Scientist: The target is the CheB-type methylesterase domain of protein-glutamate methylesterase/protein-glutamine glutaminase 3 from Anaeromyxobacter dehalogenans.

Target sequence: DVPRGRVVAVAASTGGPAALQRILARLPAALPAPLLVVQHIALGFAEGFARWLASAGPLPARVARDGLLLEPGVVHVAPDDRHLGVSADGTRATVTDAAPVGGFRPSGTPLFRSVAAAYGAGAVGVILSGMGRDGVEGLADLRRAGGRVVAQEAASCAVDGMPGAARAAGLADAVLAPDAIADRLALWLRR

Starting minibinder: RSPAARARLRRESERLMAEFRARIAELERLIARVGPDGPEGRAASREIRSLESQIATVAGTIKQ

Computed backbone of the complex, before any changes:
Amino acid sequence: DVPRGRVVAVAASTGGPAALQRILARLPAALPAPLLVVQHIALGFAEGFARWLASAGPLPARVARDGLLLEPGVVHVAPDDRHLGVSADGTRATVTDAAPVGGFRPSGTPLFRSVAAAYGAGAVGVILSGMGRDGVEGLADLRRAGGRVVAQEAASCAVDGMPGAARAAGLADAVLAPDAIADRLALWLRR
Amino acid sequence: RSPAARARLRRESERLMAEFRARIAELERLIARVGPDGPEGRAASREIRSLESQIATVAGTIKQ
Repeated sequence: DVPRGRVVAVAASTGGPAALQRILARLPAALPAPLLVVQHIALGFAEGFARWLASAGPLPARVARDGLLLEPGVVHVAPDDRHLGVSADGTRATVTDAAPVGGFRPSGTPLFRSVAAAYGAGAVGVILSGMGRDGVEGLADLRRAGGRVVAQEAASCAVDGMPGAARAAGLADAVLAPDAIADRLALWLRR
Repeated sequence: RSPAARARLRRESERLMAEFRARIAELERLIARVGPDGPEGRAASREIRSLESQIATVAGTIKQ
């Protein structure tokens, strides 16, 4: 079973693949939490992207399916043109076709809201390089639920829109480059 | 990083970039058919720019 009470949720857009590659290459193989990833990417590429993420480091990665059991140390990528979340008890992925959020499906906001509701203080939200502000409202909910937030630092971003917006809103508990994000996740998940 | 792990990352990166390039070629053909200035052409142009950006970021990961 997934170790109860911990999850990592990630939202990324332009420059996200590079940041994710660095993070995943550095995370330990025995990470005690599932990772859920929303990456804004052109329609039809979710499978290829998941395969590529699996090649980045020691963690397996797959495109999420509705109802799939969330296991520690596994990366779950949002499917094309669907929203990714977690079940109310936190044990399974949810995949829904609700309307786009701010023009995005998948969107980081419903992902962050979902993990906030299911995991509370056990949730960690990560917002990476990307244009716009997708995910920021969800991070506010995640932080209100007691979860922790990491935003990618500006100098390491290809586009400092999404993490910049999270920082400007006062939501980040840590502001870090990708390698340091990996180290911080490993530290925070040991609780 | 082991040499095998670096090789796998390179192979999967090249595969993903090839998929992006194939989609760009499809979109360029669409633009040639429908013109660049209508709603379909403008949407295709936006997608091409996004795919080119993603190619650049993936290419960066295999160049270290």

Colleague: All structures and binding changes here are computed, not confirmed by measurement.

Scientist: The first trial is L9F+F20L+A22R, in the binder's first helix. L9 rests on target Q21 and W52, F20 on target I41 and F45, and A22 has no steady contact. Is predicted binding lost?

Colleague: No, a gain is predicted, so this becomes the template, the design we build on. F9 keeps leucine's contacts and adds target S55 and A56, probably because its ring covers more surface. L20 keeps only F45, and R22 makes no lasting contact.

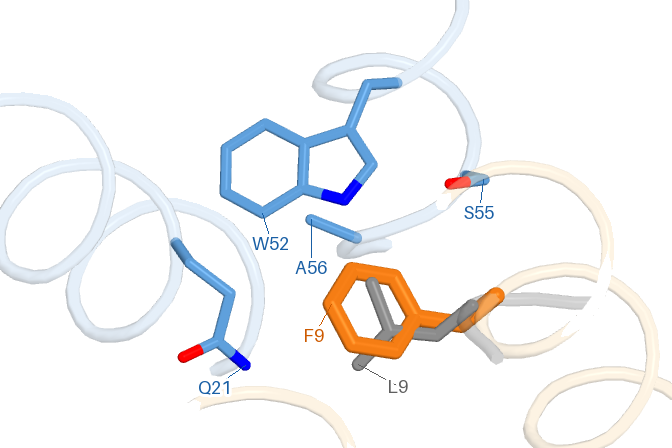
L9F beside target Q21, W52, S55 and A56, with the old side chain gray, the new one orange and target residues blue. Each close-up shows one of several predicted models, with close polar atoms joined by dashes; a bond that most other predictions lack is treated as absent in the text.

Scientist: In A5L+E12G+R23E, A5 grazes target S55, E12 lies against R51, W52 and S55, and R23 touches F45 and hydrogen-bonds to L43's backbone. Would skipping it mean missing a better predicted binder?

Colleague: No, predicted binding falls sharply. L5 still only grazes the target, G12 gives up most of glutamate's contact, and E23 cannot donate that hydrogen bond. Glycine may also loosen the helix.

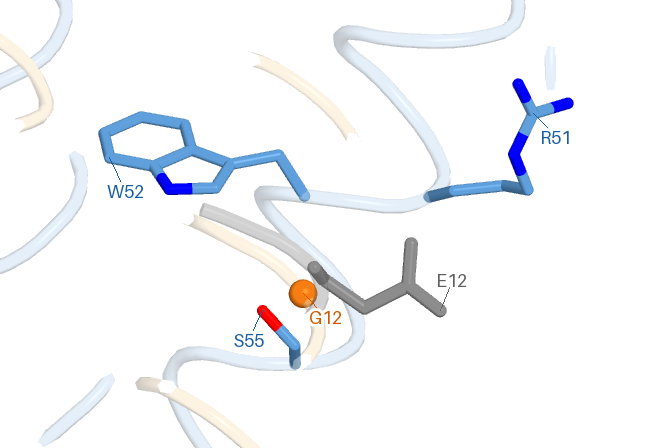
E12G with target R51, W52 and S55.

Scientist: Does E12V+S13L+L16I improve computed affinity? E12 touches target R51, W52 and S55, S13 hydrogen-bonds to W52, and L16 sits against G48 and W52.

Colleague: No, the predicted result is far worse, with no reliable bound arrangement. Leucine cannot make serine's hydrogen bond, and valine and isoleucine branch near the backbone, which may fit poorly here.

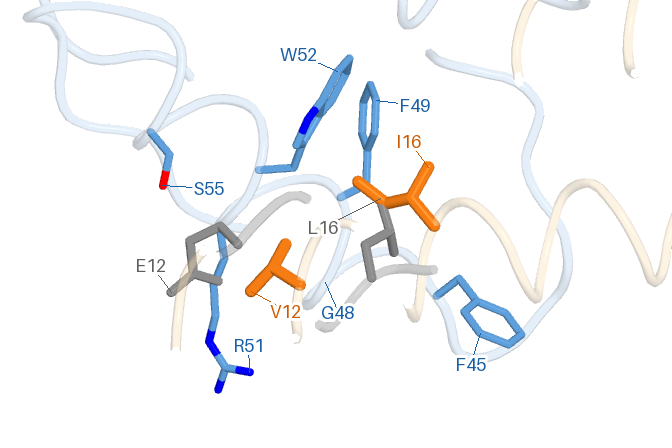
E12V and L16I with target F45, G48, F49, R51, W52 and S55.

Scientist: F9 covers target Q21, W52, S55 and A56, E19 forms a salt bridge with target R51, and the second helix's E47 has no steady partner. Is weaker binding predicted for F9H+E19D+E47D?

Colleague: Yes, weaker binding is predicted. H9 hydrogen-bonds to S55 but loses Q21, the shorter D19 loses the salt bridge, and D47 stays unengaged. A smaller, more polar ring may suit position 9 less well.

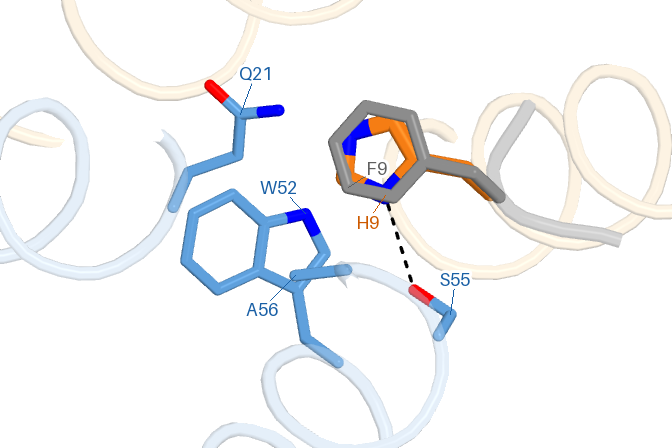
F9H with target Q21, W52, S55 and A56.

Scientist: R8K+F9N replaces that same ring, along with R8, which brushes target S55. Does modelled binding suffer?

Colleague: Yes, heavily, in the prediction. K8 still brushes S55. N9 hydrogen-bonds to target Q21 and S55 but leaves W52 and A56, suggesting that polar bonds don't make up for nonpolar coverage here.

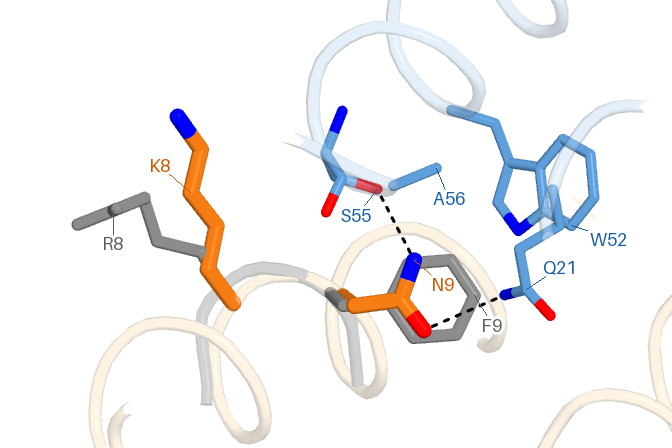
F9N and R8K with target Q21, W52, S55 and A56.

Scientist: I'm tempted to drop A5F+Q54L. A5 hardly reaches target S55, and Q54, in the second helix, now hardly reaches target A42. Would I miss a better predicted binder?

Colleague: Yes, it is predicted to bind better and becomes the template. F5 spreads over target S55, A56 and G57, L54 meets P17 and I41, and binder R1 gains a hydrogen bond to target A25's backbone. Extra nonpolar contact at either position could explain the gain.

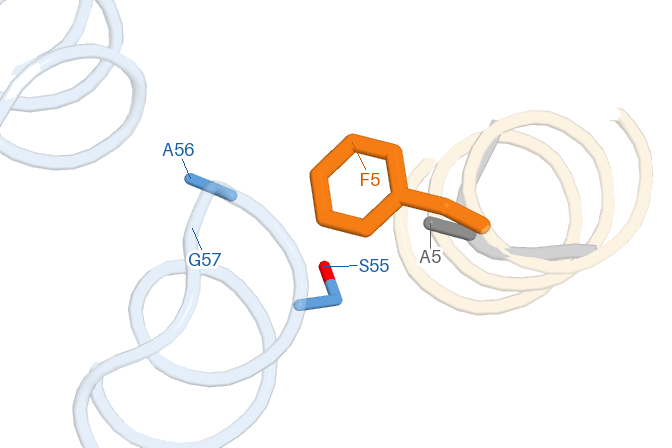
A5F with target S55, A56 and G57.

Scientist: Can you tell me whether L16I+L54A+V58M raises predicted affinity? L16 touches target G48 and W52, L54 touches P17 and I41, and V58 touches W52.

Colleague: Predicted binding is much poorer, and the complex has no dependable geometry. Alanine offers less surface, while the other substitutions may disturb the fit around W52 from both helices.

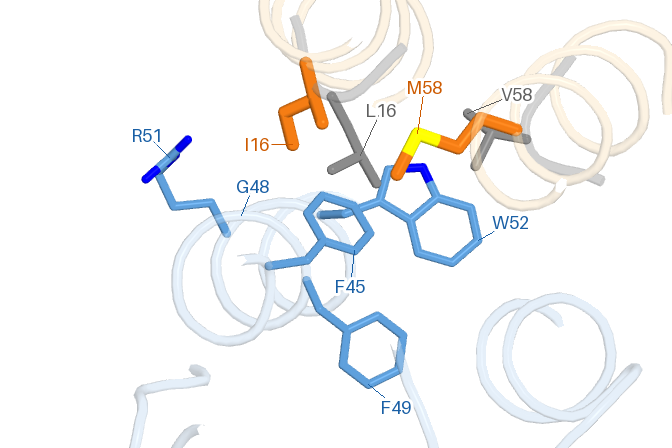
L16I and V58M with target F45, G48, F49, R51 and W52.

Scientist: E19 pairs with target R51, L20 leans on F45, and E47 skims A42. Is E19D+L20A+E47Q predicted to bind less well than the template?

Colleague: No, comparable binding is predicted, and the template stays. D19 trades the salt bridge for contact with target F45, A20 still reaches F45, and Q47 has no steady partner. Binder E12, L16 and L51 gain contacts that may compensate. The salt bridge looks dispensable, which points toward F9H in the earlier E19D trial.

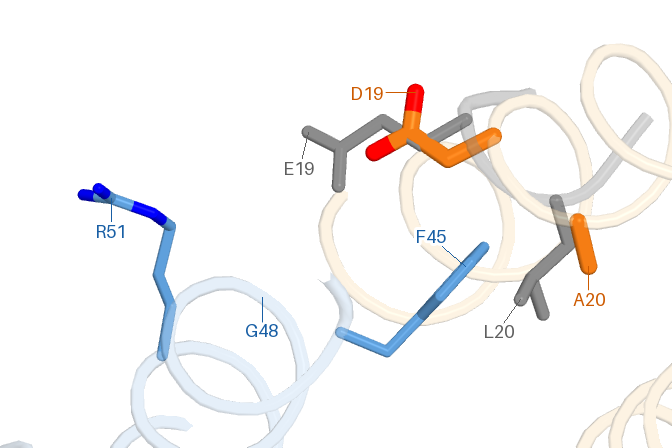
E19D and L20A with target F45, G48 and R51.

Scientist: F5A+F9Q+V58I replaces the rings covering target Q21, W52 and S55 through G57, plus the valine against W52. Is computed binding lost?

Colleague: Yes, modelled binding declines. A5 loses contact, Q9 keeps only S55, and I58 still meets W52. Binder R1 and R8 also let go of target A25 and S55. Losing aromatic surface is the likely cause.

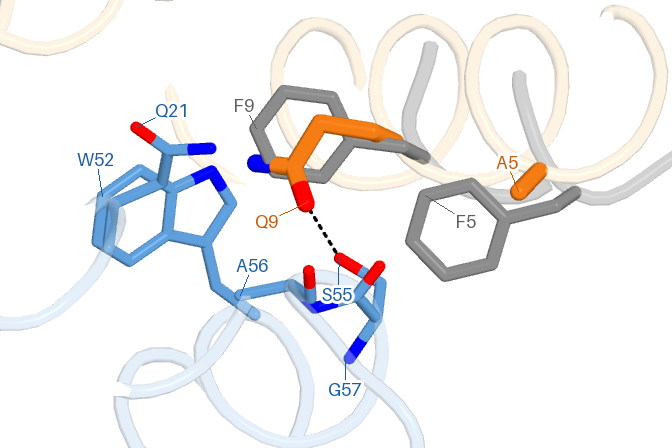
F9Q and F5A with target Q21, W52, S55, A56 and G57.

Scientist: Would I lose a better predicted binder by omitting R8E+R23F+V58R? R8 and R23 hydrogen-bond to the target backbone at A54 and L43, touching S55 and F45 respectively, while V58 rests on W52.

Colleague: No, it is predicted to be far worse, without a trustworthy binding mode. Neither replacement for arginine can donate those bonds, and R58 may force a bulky charge into a nonpolar spot.

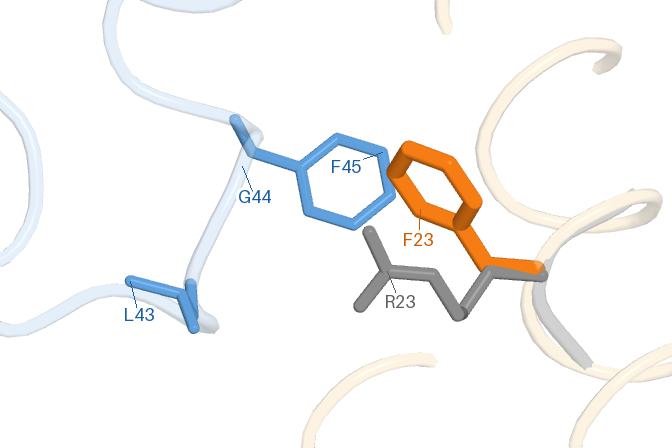
R23F, overlaid on the template's pose, with target L43, G44 and F45.

Scientist: Is modelled affinity improved by S13D+L16I? S13 hydrogen-bonds to target W52, and L16 lies against G48 and W52.

Colleague: No, the prediction is much worse, again with no convincing placement. Aspartate may be hard to bury beside W52. Every trial containing L16I has ended this way, so its shape is suspect, though it never appears alone.

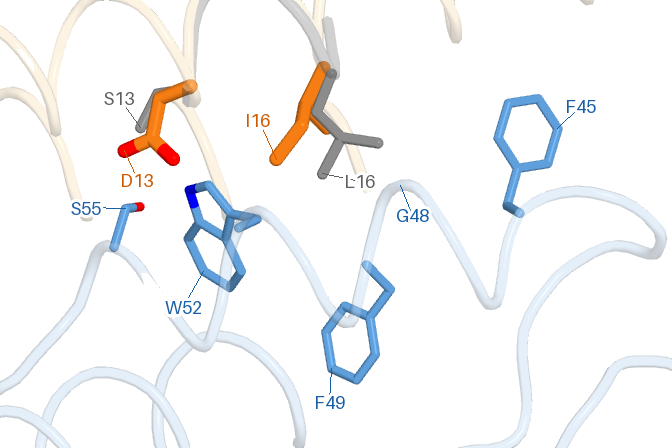
L16I and S13D, overlaid on the template's pose, with target F45, G48, F49, W52 and S55.

Scientist: L16F+L54V+T57E changes L16 again, along with L54, on target P17 and I41, and T57, on target A18. Is it expected to bind less well?

Colleague: No, better binding is expected, and it becomes the template. F16 contacts target F45, G48, F49 and W52, apparently filling an aromatic hollow where glycine leaves room. E57 lies along target G15, P17 and A18, hydrogen-bonding to the backbone of G15 and A18. That is the start of a helix, where exposed amides often suit a carboxylate. V54 only grazes P17, so F16 and E57 are the likelier contributors.

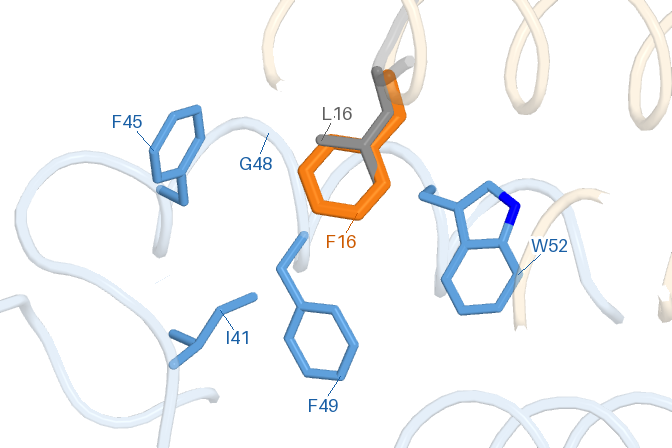
L16F with target I41, F45, G48, F49 and W52.

Scientist: F5 now lies on target A56 and G57, S53 skims T14, and V58 meets W52. Does F5A+S53A+V58I reduce computed binding?

Colleague: No, predicted binding holds about level, and the template is unchanged. A5 and A53 make no steady contact, I58 keeps W52, and binder F16 gains target I41. The ring at position 5 seems optional here. That implicates F9Q in the earlier F5A trial, although the template differed.

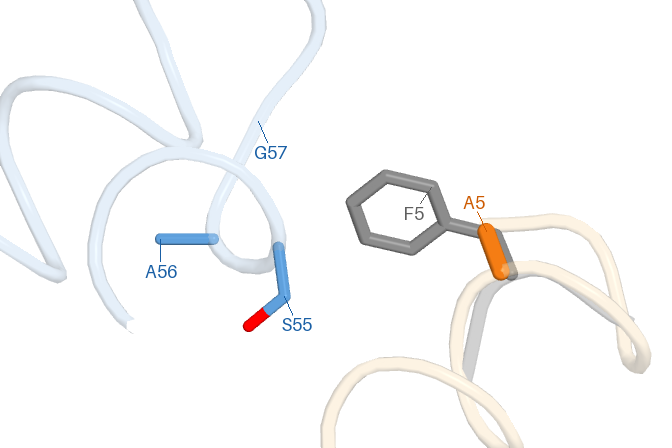
F5A with target S55, A56 and G57.

Scientist: Would dropping S13N+F16W+E19L overlook a better predicted binder? S13 bonds to target W52, F16 occupies the aromatic hollow, and E19 now just brushes target F45 and G48.

Colleague: No, computed binding drops steeply. N13 loses the hydrogen bond, W16 reaches target I41 but leaves F45, and L19 makes little contact. The lost bond, an oversized ring, or both could be responsible.

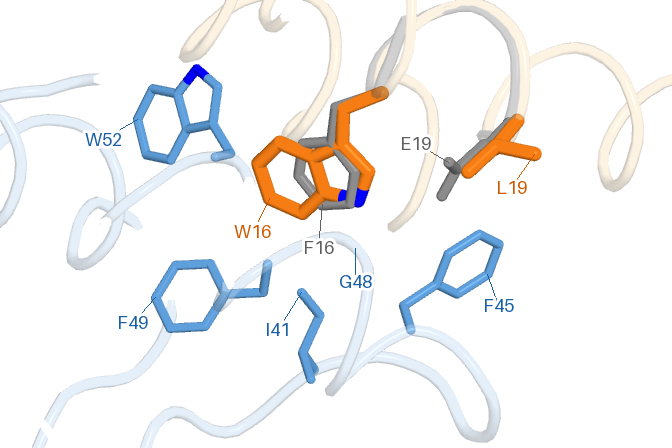
F16W and E19L with target I41, F45, G48, F49 and W52.

Scientist: Does predicted affinity rise with R8K+F9Y+F16Q? R8 touches target S55, while F9 and F16 flank target W52.

Colleague: No, the predicted outcome is far worse, with no credible docked structure. Glutamine probably fills the hollow poorly, and tyrosine adds a hydroxyl that may not fit, but the effects can't be separated.

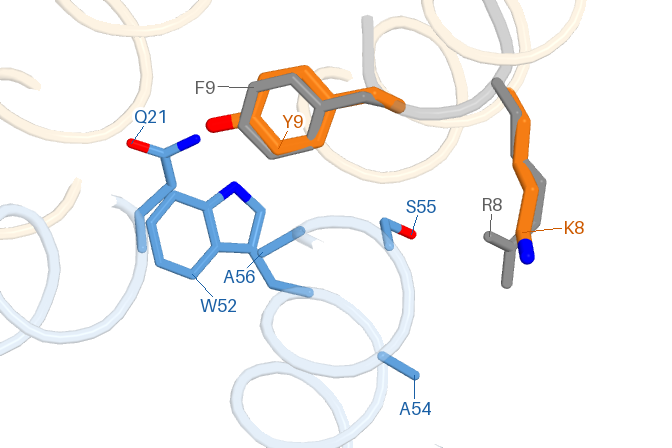
F9Y and R8K with target Q21, W52, A54, S55 and A56.

Scientist: Which design is best overall?

Colleague: The template from the L16F+L54V+T57E trial, predicted to bind far better than the start, with a confidently modelled interface. It carries A5F+L9F+L16F+F20L+A22R+Q54V+T57E.

Final sequence: RSPAFRARFRRESERFMAELRRRIAELERLIARVGPDGPEGRAASREIRSLESVIAEVAGTIKQ

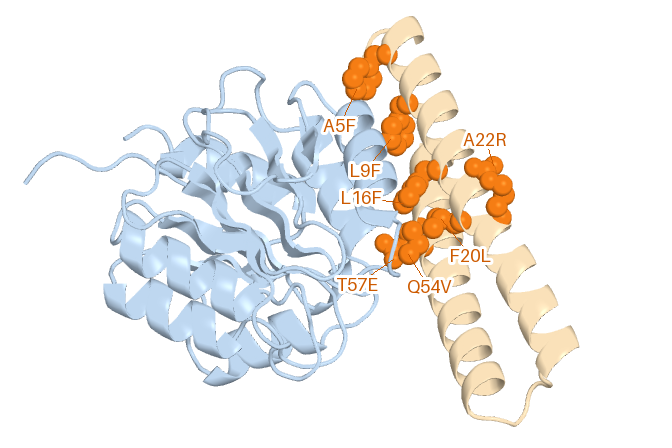
The final complex, with the target pale blue, the binder pale orange and side chains that differ from the start as orange spheres.

Scientist: What does this target want from a binder?

Colleague: The predictions favor nonpolar coverage around target W52 and F45: phenylalanine at binder positions 9 and 16, supported by valine or isoleucine at 58 and by T61. They also favor keeping the binder's polar partners in place: S13 for target W52, E12 for R51, R23 for the L43 backbone and E57 for the G15 and A18 backbone. Binder positions 5, 19, 20, 47 and 53 appear more forgiving.

They argue against polar residues at 9, isoleucine, tryptophan or glutamine at 16, arginine at 58, and replacing E12, S13 or R23. Since substitutions always come in groups, each single-position preference remains an inference.